Biochemist: A phenylalanine sits exposed on a helix of our target, a response regulator receiver protein from Solibacter usitatus, facing a 68-residue minibinder.

The target: MTANSSILIVDDEPQIRNLLSFTLENAGYAVTTAANGRDAIAVLAEESFDLLLSDVMMPEMNGHQLAQWVASHHPETRTALMSGYDPGCRNCAYSPRCHLIAKPFQPRQVLAFVEEVLTAPMPS

The starting binder: SERLKERLYKLMDEAIEAFKKGEKIDEKLVEEIKRLFKEIAEAGDEGYDWKVDFYYEIFEIIIKKANQ

Backbone model:
Amino acid sequence: MTANSSILIVDDEPQIRNLLSFTLENAGYAVTTAANGRDAIAVLAEESFDLLLSDVMMPEMNGHQLAQWVASHHPETRTALMSGYDPGCRNCAYSPRCHLIAKPFQPRQVLAFVEEVLTAPMPS
Amino acid sequence: SERLKERLYKLMDEAIEAFKKGEKIDEKLVEEIKRLFKEIAEAGDEGYDWKVDFYYEIFEIIIKKANQ
């Protein structure tokens, strides 16, 4: 099922990476983190993931751009975004397939969200 | 209050690292973390940050498992 699913977390805040990594690893997921979109792309060149979970607001390459890139280059990887403010998701070309969790969230919320995304039908 | 949160995050990250390694978490570290959570809560809404609540839930998990 979803046990031992692999997740790539992308967020430029180290505290957020630590919080999410612990929470998801404690639930049984395999977690890798990256601090930005460029580092995430480098990781994806070497490893496969079931889920990309990325912050939206990042310098240089934002989460929408990263999710679109992943959808094009790694169609087997589901994509989800974390946002405190997200008017861009409604206007994004990837928007109909955009799984979004709003900040602030707590461990139960992110765990339920990740499980829901991983069990949803795969986008075409 | 920003100083209190920065110290909490540092100590919590240390506790998380020890927990991941399967190491016993120093009792003095646990007590200092408890004290920081109390001090931040006593400061009230001033300086509140949703990450503090998130860290508190992680702390509860760590302590519960350390007592098993």

Structural biologist: That is the target's Phe22, which meets the binder's first and third helices. Every structure and binding effect we discuss is predicted, not measured.

Biochemist: Each step modifies the incumbent, the best binder so far. Lys51, on helix 3, forms a salt bridge with target Glu13 and lies against Ile16 and Leu19. Does K51E hurt binding?

Structural biologist: Yes, predicted binding falls sharply, and no reliable bound arrangement emerges. Replacing an attraction with two neighboring negative charges is a plausible cause.

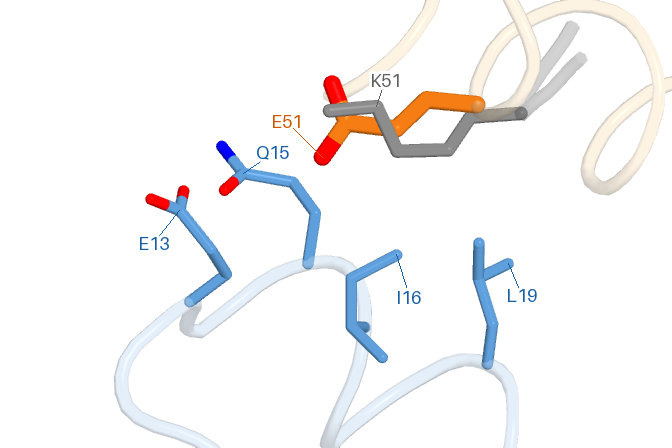
K51E near target Glu13, Gln15, Ile16 and Leu19, with the old side chain gray, the new one orange and target residues blue. Only one of the repeated predictions is pictured each time, with dashes for its possible hydrogen bonds; the text follows the consensus of the predictions, so the two can differ.

Biochemist: Tyr55, also on helix 3, rests on target Leu19. True or false: Y55F strengthens binding.

Structural biologist: True, predicted binding improves, making this the incumbent. Phe55 keeps Leu19 and adds target Gln15. This greasy spot may prefer a ring without a hydroxyl to bury.

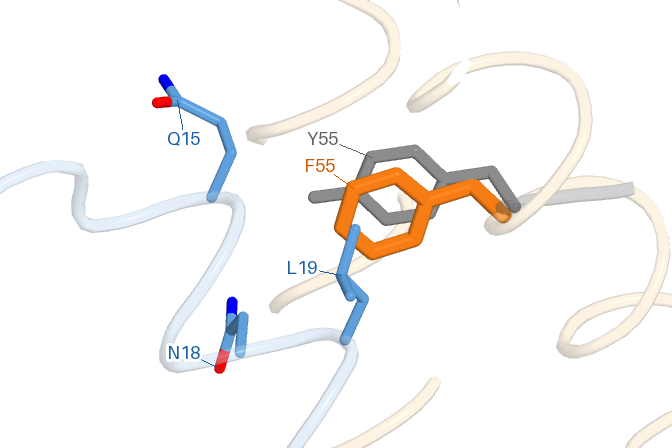
Y55F beside target Gln15, Asn18 and Leu19.

Biochemist: Further along, Ile61 contacts target Phe22. Does I61K retain, exceed or fall short of the incumbent's binding?

Structural biologist: It falls short in the prediction. Lysine leaves Phe22 and only grazes target Asn26, so the likely cost is lost hydrophobic cover for the ring.

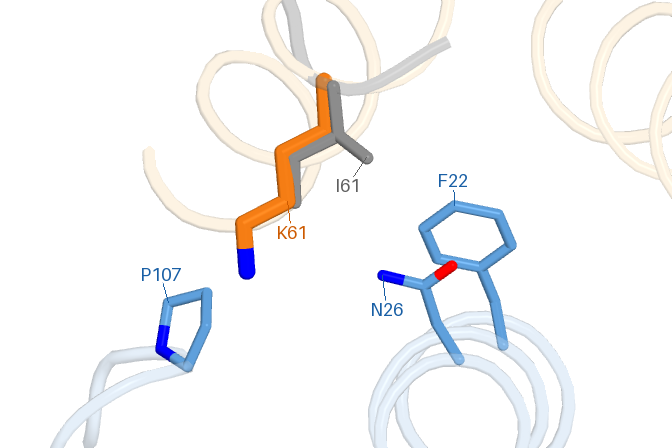
I61K near target Phe22, Asn26 and Pro107.

Biochemist: Phe54, on helix 3, nestles among target Leu19, Thr23, Phe105, Gln106, Pro107 and Val110. Would F54W hurt?

Structural biologist: No, likely no real effect, so the incumbent stays. Tryptophan gains target Leu20 and a hydrogen bond to Thr23 but gives up Gln106. The pocket seems to accommodate either ring.

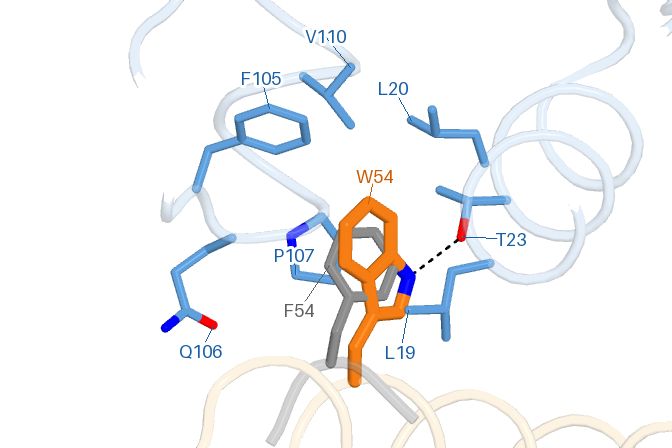
F54W among target Leu19, Leu20, Thr23, Phe105, Pro107 and Val110.

Biochemist: Lys51 still pairs with target Glu13. With Phe55 now present, does K51E hurt?

Structural biologist: Yes, it is predicted to weaken binding, though less severely. Glu51 hydrogen-bonds to target Gln15 and touches Ile16, which apparently doesn't make up here for facing Glu13's like charge.

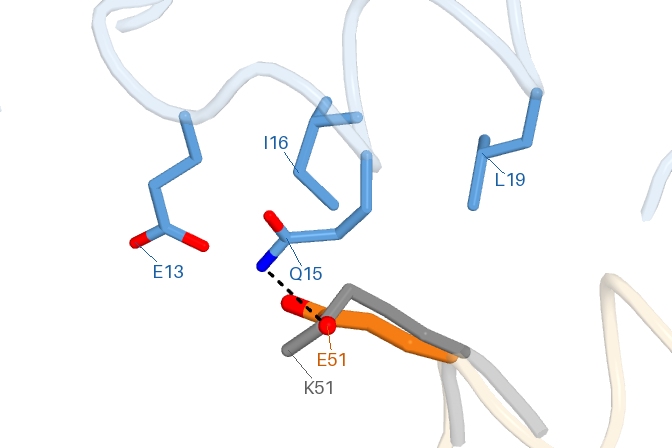
K51E beside target Glu13, Gln15, Ile16 and Leu19.

Biochemist: Phe19, on the binder's helix 1, leans on target Phe22. True or false: F19Y strengthens binding.

Structural biologist: False; computed binding is essentially unchanged, and it isn't kept. Tyrosine holds Phe22 and hydrogen-bonds to target Asn26, while binder Lys65 loses its bond to that residue, perhaps an even trade.

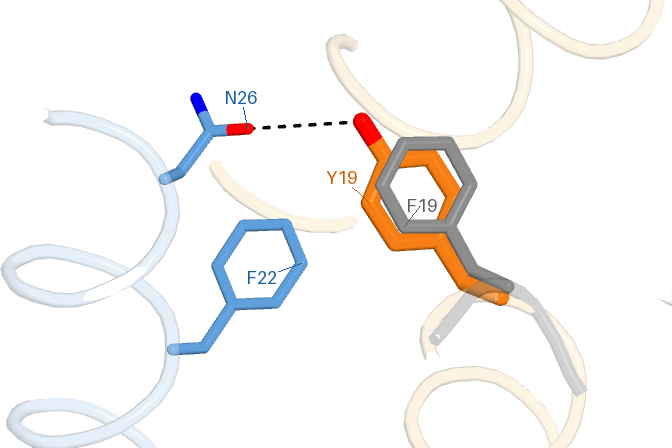
F19Y beside target Phe22 and Asn26.

Biochemist: Binder Ile16 and Ile62 touch target Phe22, Asp53 skims Gln106, and Phe55 meets Gln15 and Leu19. How does I16Q+D53M+F55L+I62L compare with the incumbent?

Structural biologist: It falls far short in the prediction. Gln16 and Leu62 still reach Phe22, Met53 only skims Gln106, and Leu55 loses Gln15. Binder Glu57 picks up Gln106, but Ile61 slips off Phe22. Poorer hydrophobic packing may be responsible, though no swap can be singled out.

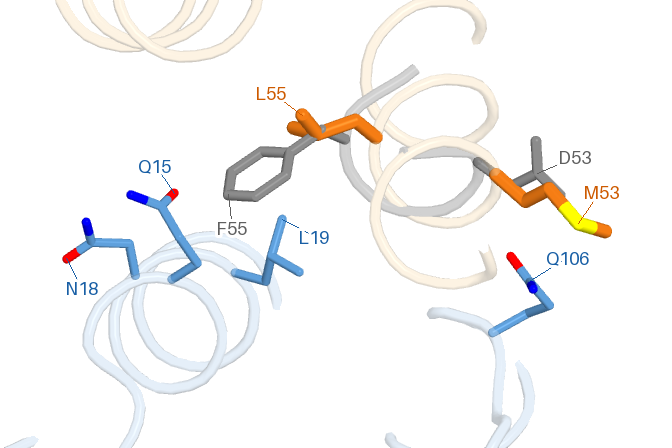
F55L and D53M near target Gln15, Asn18, Leu19 and Gln106.

Biochemist: Back to Phe54, in the pocket between target Leu19 and Pro107. Would F54Y hurt?

Structural biologist: No, the predictions show little difference, and the incumbent stands. Tyrosine gains a hydrogen bond to target Thr23 and loses Val110. Aromatic bulk seems to matter more than that bond.

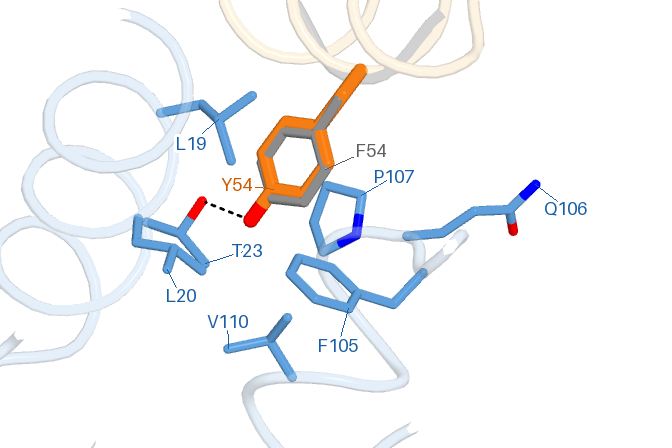
F54Y among target Leu19, Thr23, Phe105, Pro107 and Val110.

Biochemist: On helix 1, Tyr9 touches target Gln15 and Lys10 has no lasting contact, while Phe54 fills its pocket. Does Y9F+K10E+F54W hurt?

Structural biologist: Yes, modelled binding weakens. Phe9 keeps Gln15, Glu10 stays clear of the target, and Trp54 sits as before. F54W alone is neutral, which points to the other swaps or the combination, but the contacts offer no explanation.

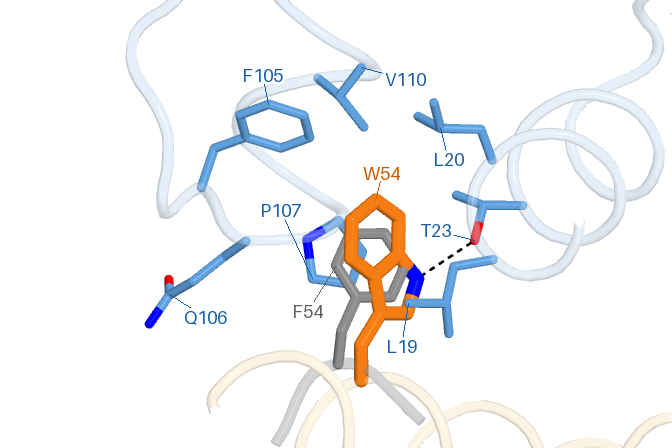
F54W with target Leu19, Leu20, Thr23, Phe105 and Pro107.

Biochemist: Ile40, on helix 2, is away from the interface; Lys51 pairs with target Glu13, and Phe54 occupies the pocket. True or false: I40L+K51E+F54W strengthens binding.

Structural biologist: True, predicted binding improves, and all three swaps enter the incumbent. Leu40 makes no steady target contact, and Trp54 again reaches target Leu20 and Thr23. Glu51 remains near Glu13, bonds to Gln15, and touches both Ile16 and Leu19.

Neither K51E nor F54W helps alone, and I40L is never tried alone. The helices may settle differently together, but the contacts don't establish that. Evidently the salt bridge is dispensable in this setting.

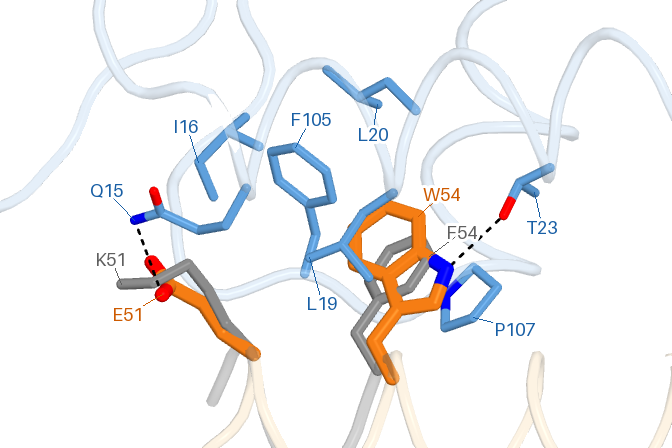
F54W and K51E against target Gln15, Ile16, Leu19, Leu20, Thr23 and Phe105.

Biochemist: Binder Asp13 hydrogen-bonds to target Asn18, Phe19 and Ile58 touch Phe22, and Ile58 and Glu51 touch Leu19. Where does D13N+F19V+E51L+I58N stand against the incumbent?

Structural biologist: Far below it, with no dependable complex predicted. Shrinking residue 19 and making 58 polar could strip the packing around Phe22, although the effects of these swaps can't be separated.

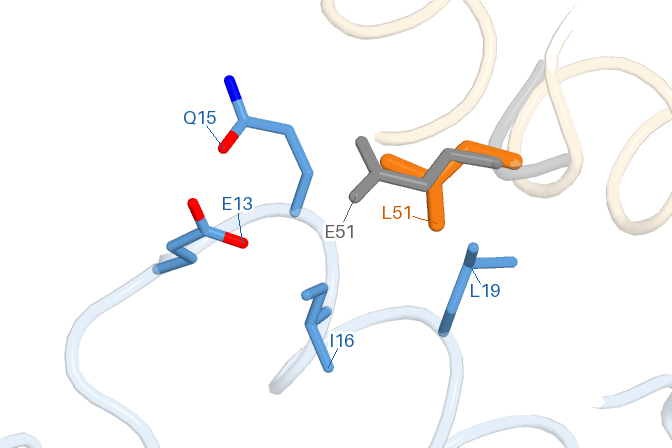
E51L near target Glu13, Gln15, Ile16 and Leu19.

Biochemist: Take Asp13 alone, on helix 1, with its bond to target Asn18. Would D13G hurt?

Structural biologist: No, it should help, actually, and it joins the incumbent. Glycine hardly meets Asn18 and usually destabilizes helices, so the contacts don't explain the gain. Possibly the aspartate costs more to pull out of water than its bond repays.

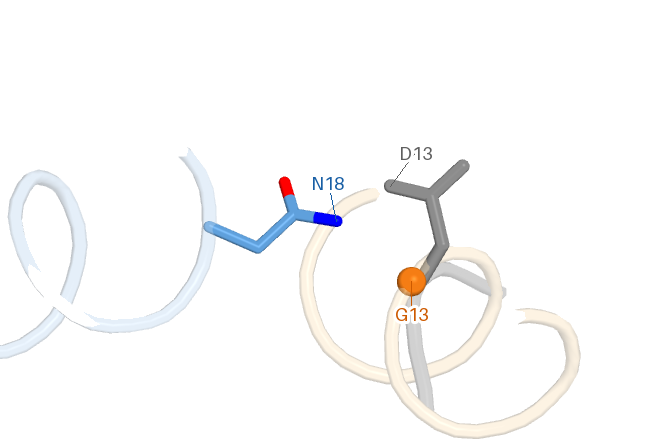
D13G opposite target Asn18.

Biochemist: Binder Phe19 still lies against target Phe22. Does F19R hurt?

Structural biologist: Yes, predicted binding drops steeply. Arginine only brushes Phe22, and a new contact between binder Glu57 and target Pro107 doesn't compensate. Since tyrosine is tolerated, the position probably wants an aromatic ring.

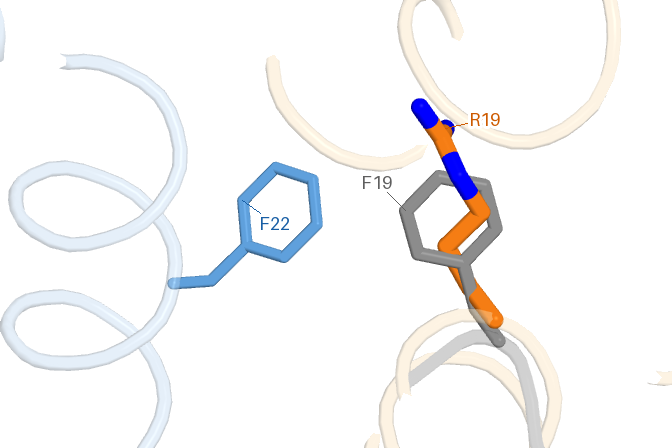
F19R beside target Phe22.

Biochemist: Trp50, on helix 3, spans target Ile16 and the loop residues Lys103, Pro104 and Phe105. True or false: W50F strengthens binding.

Structural biologist: False; modelled binding gets weaker. Phenylalanine keeps only Pro104, presumably being too small to bridge helix and loop.

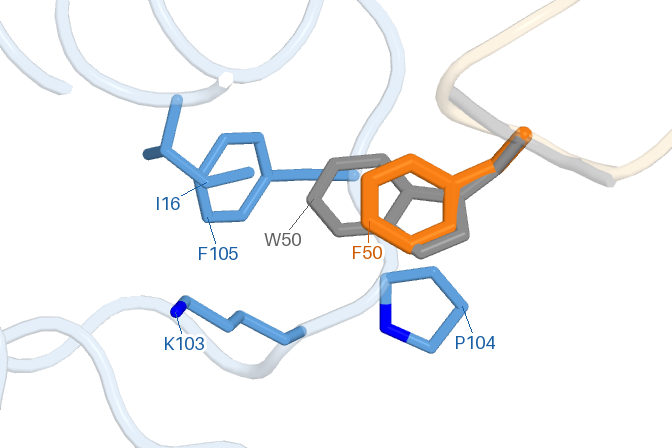
W50F near target Ile16, Lys103, Pro104 and Phe105.

Biochemist: Ala43, on helix 2, has no steady target contact; Trp54 fills the pocket, and Phe55 touches target Gln15, Asn18 and Leu19. Does A43M+W54S+F55N match, beat or trail the incumbent?

Structural biologist: It trails badly, and the prediction finds no convincing docked position. Replacing both rings with small polar groups likely uncovers target Leu19, though Met43 may contribute too.

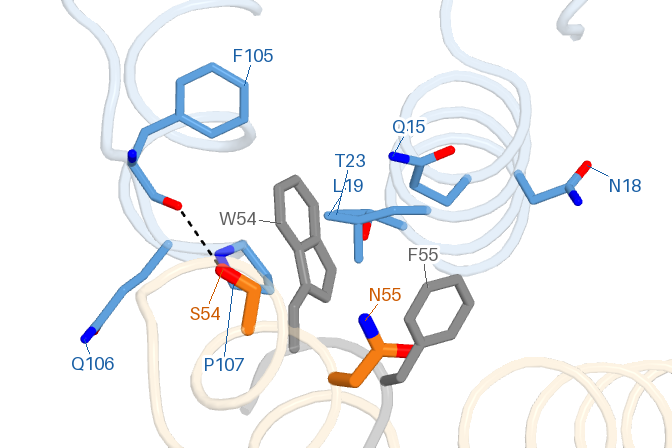
W54S and F55N near target Gln15, Leu19, Thr23, Phe105 and Pro107.

Biochemist: Binder Tyr9 touches target Gln15, Gly13 grazes Asn18, and Phe19 and Ile61 flank Phe22. Would Y9F+G13S+F19V+I61L hurt?

Structural biologist: Yes, it's predicted to hurt. Phe9 keeps Gln15 and Ser13 restores a hydrogen bond to Asn18, but Val19 and Leu61 scarcely reach Phe22, with Leu61 also skimming Asn26. Looser packing on that ring fits the single swaps at 19 and 61, though it isn't isolated here.

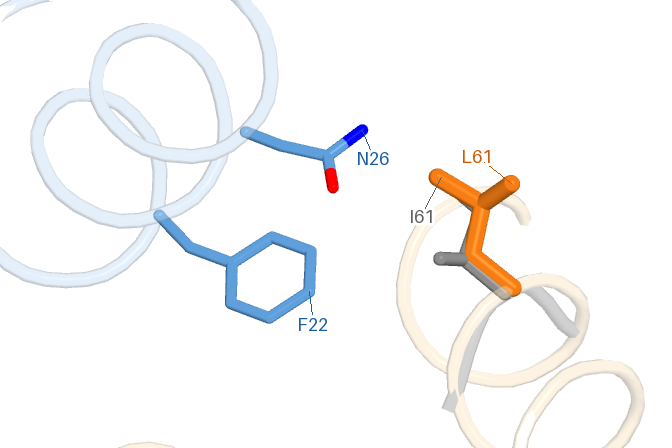
I61L near target Phe22 and Asn26.

Biochemist: Tyr9 rests on target Gln15, while Val30 on helix 2, Tyr48 in a loop and Asp53 on helix 3 make no lasting target contact. Does Y9F+V30I+Y48M+D53K hurt?

Structural biologist: No, it improves predicted binding and becomes the incumbent. Phe9 still meets Gln15 and the others stay off the target, so the contacts leave this unexplained. Y9F also appears in weaker combinations and can't be credited by itself.

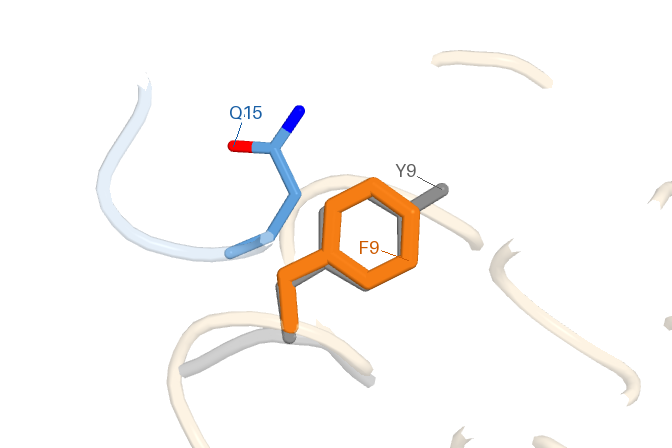
Y9F beside target Gln15.

Biochemist: Which design is best overall?

Structural biologist: That one, carrying Y9F+D13G+V30I+I40L+Y48M+K51E+D53K+F54W+Y55F. It is predicted to bind far better than the start, with a confidently modelled interface.

Its sequence: SERLKERLFKLMGEAIEAFKKGEKIDEKLIEEIKRLFKELAEAGDEGMDWEVKWFYEIFEIIIKKANQ

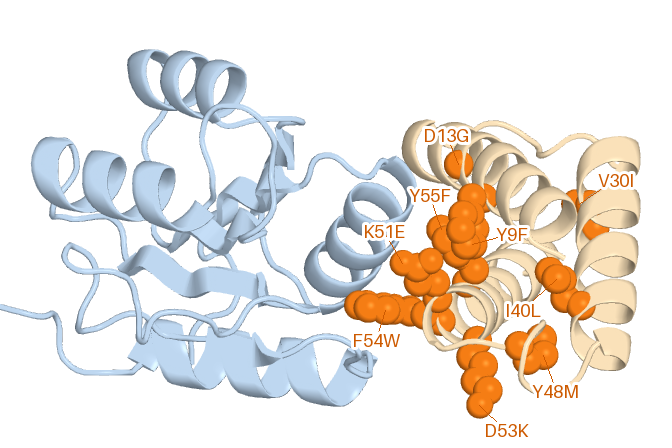
The final complex, with the target pale blue, the binder pale orange and side chains that differ from the start as orange spheres.

Biochemist: So what does this target want from a binder?

Structural biologist: The predictions favor hydrophobic cover for target Phe22, supplied by an aromatic at binder position 19 and isoleucines at 16, 58, 61 and 62. They favor tryptophan at 50 to bridge target Ile16 and the loop, a large aromatic at 54 for the pocket by Thr23, and phenylalanine at 55 over Leu19.

At the rim, binder Phe9 meets target Gln15, Lys20 bonds to Ser21 and Glu25, and Lys65 to Asn26, though neither lysine is tested. Glycine is favored over aspartate at 13, and added hydrogen bonds bring no clear predicted gain. At 51, lysine is preferred to glutamate as a lone choice; glutamate succeeds only alongside Leu40 and Trp54.

Above all, the predictions argue against putting charges next to target Phe22, shrinking binder Trp50, or trading the central aromatic rings for small or polar side chains.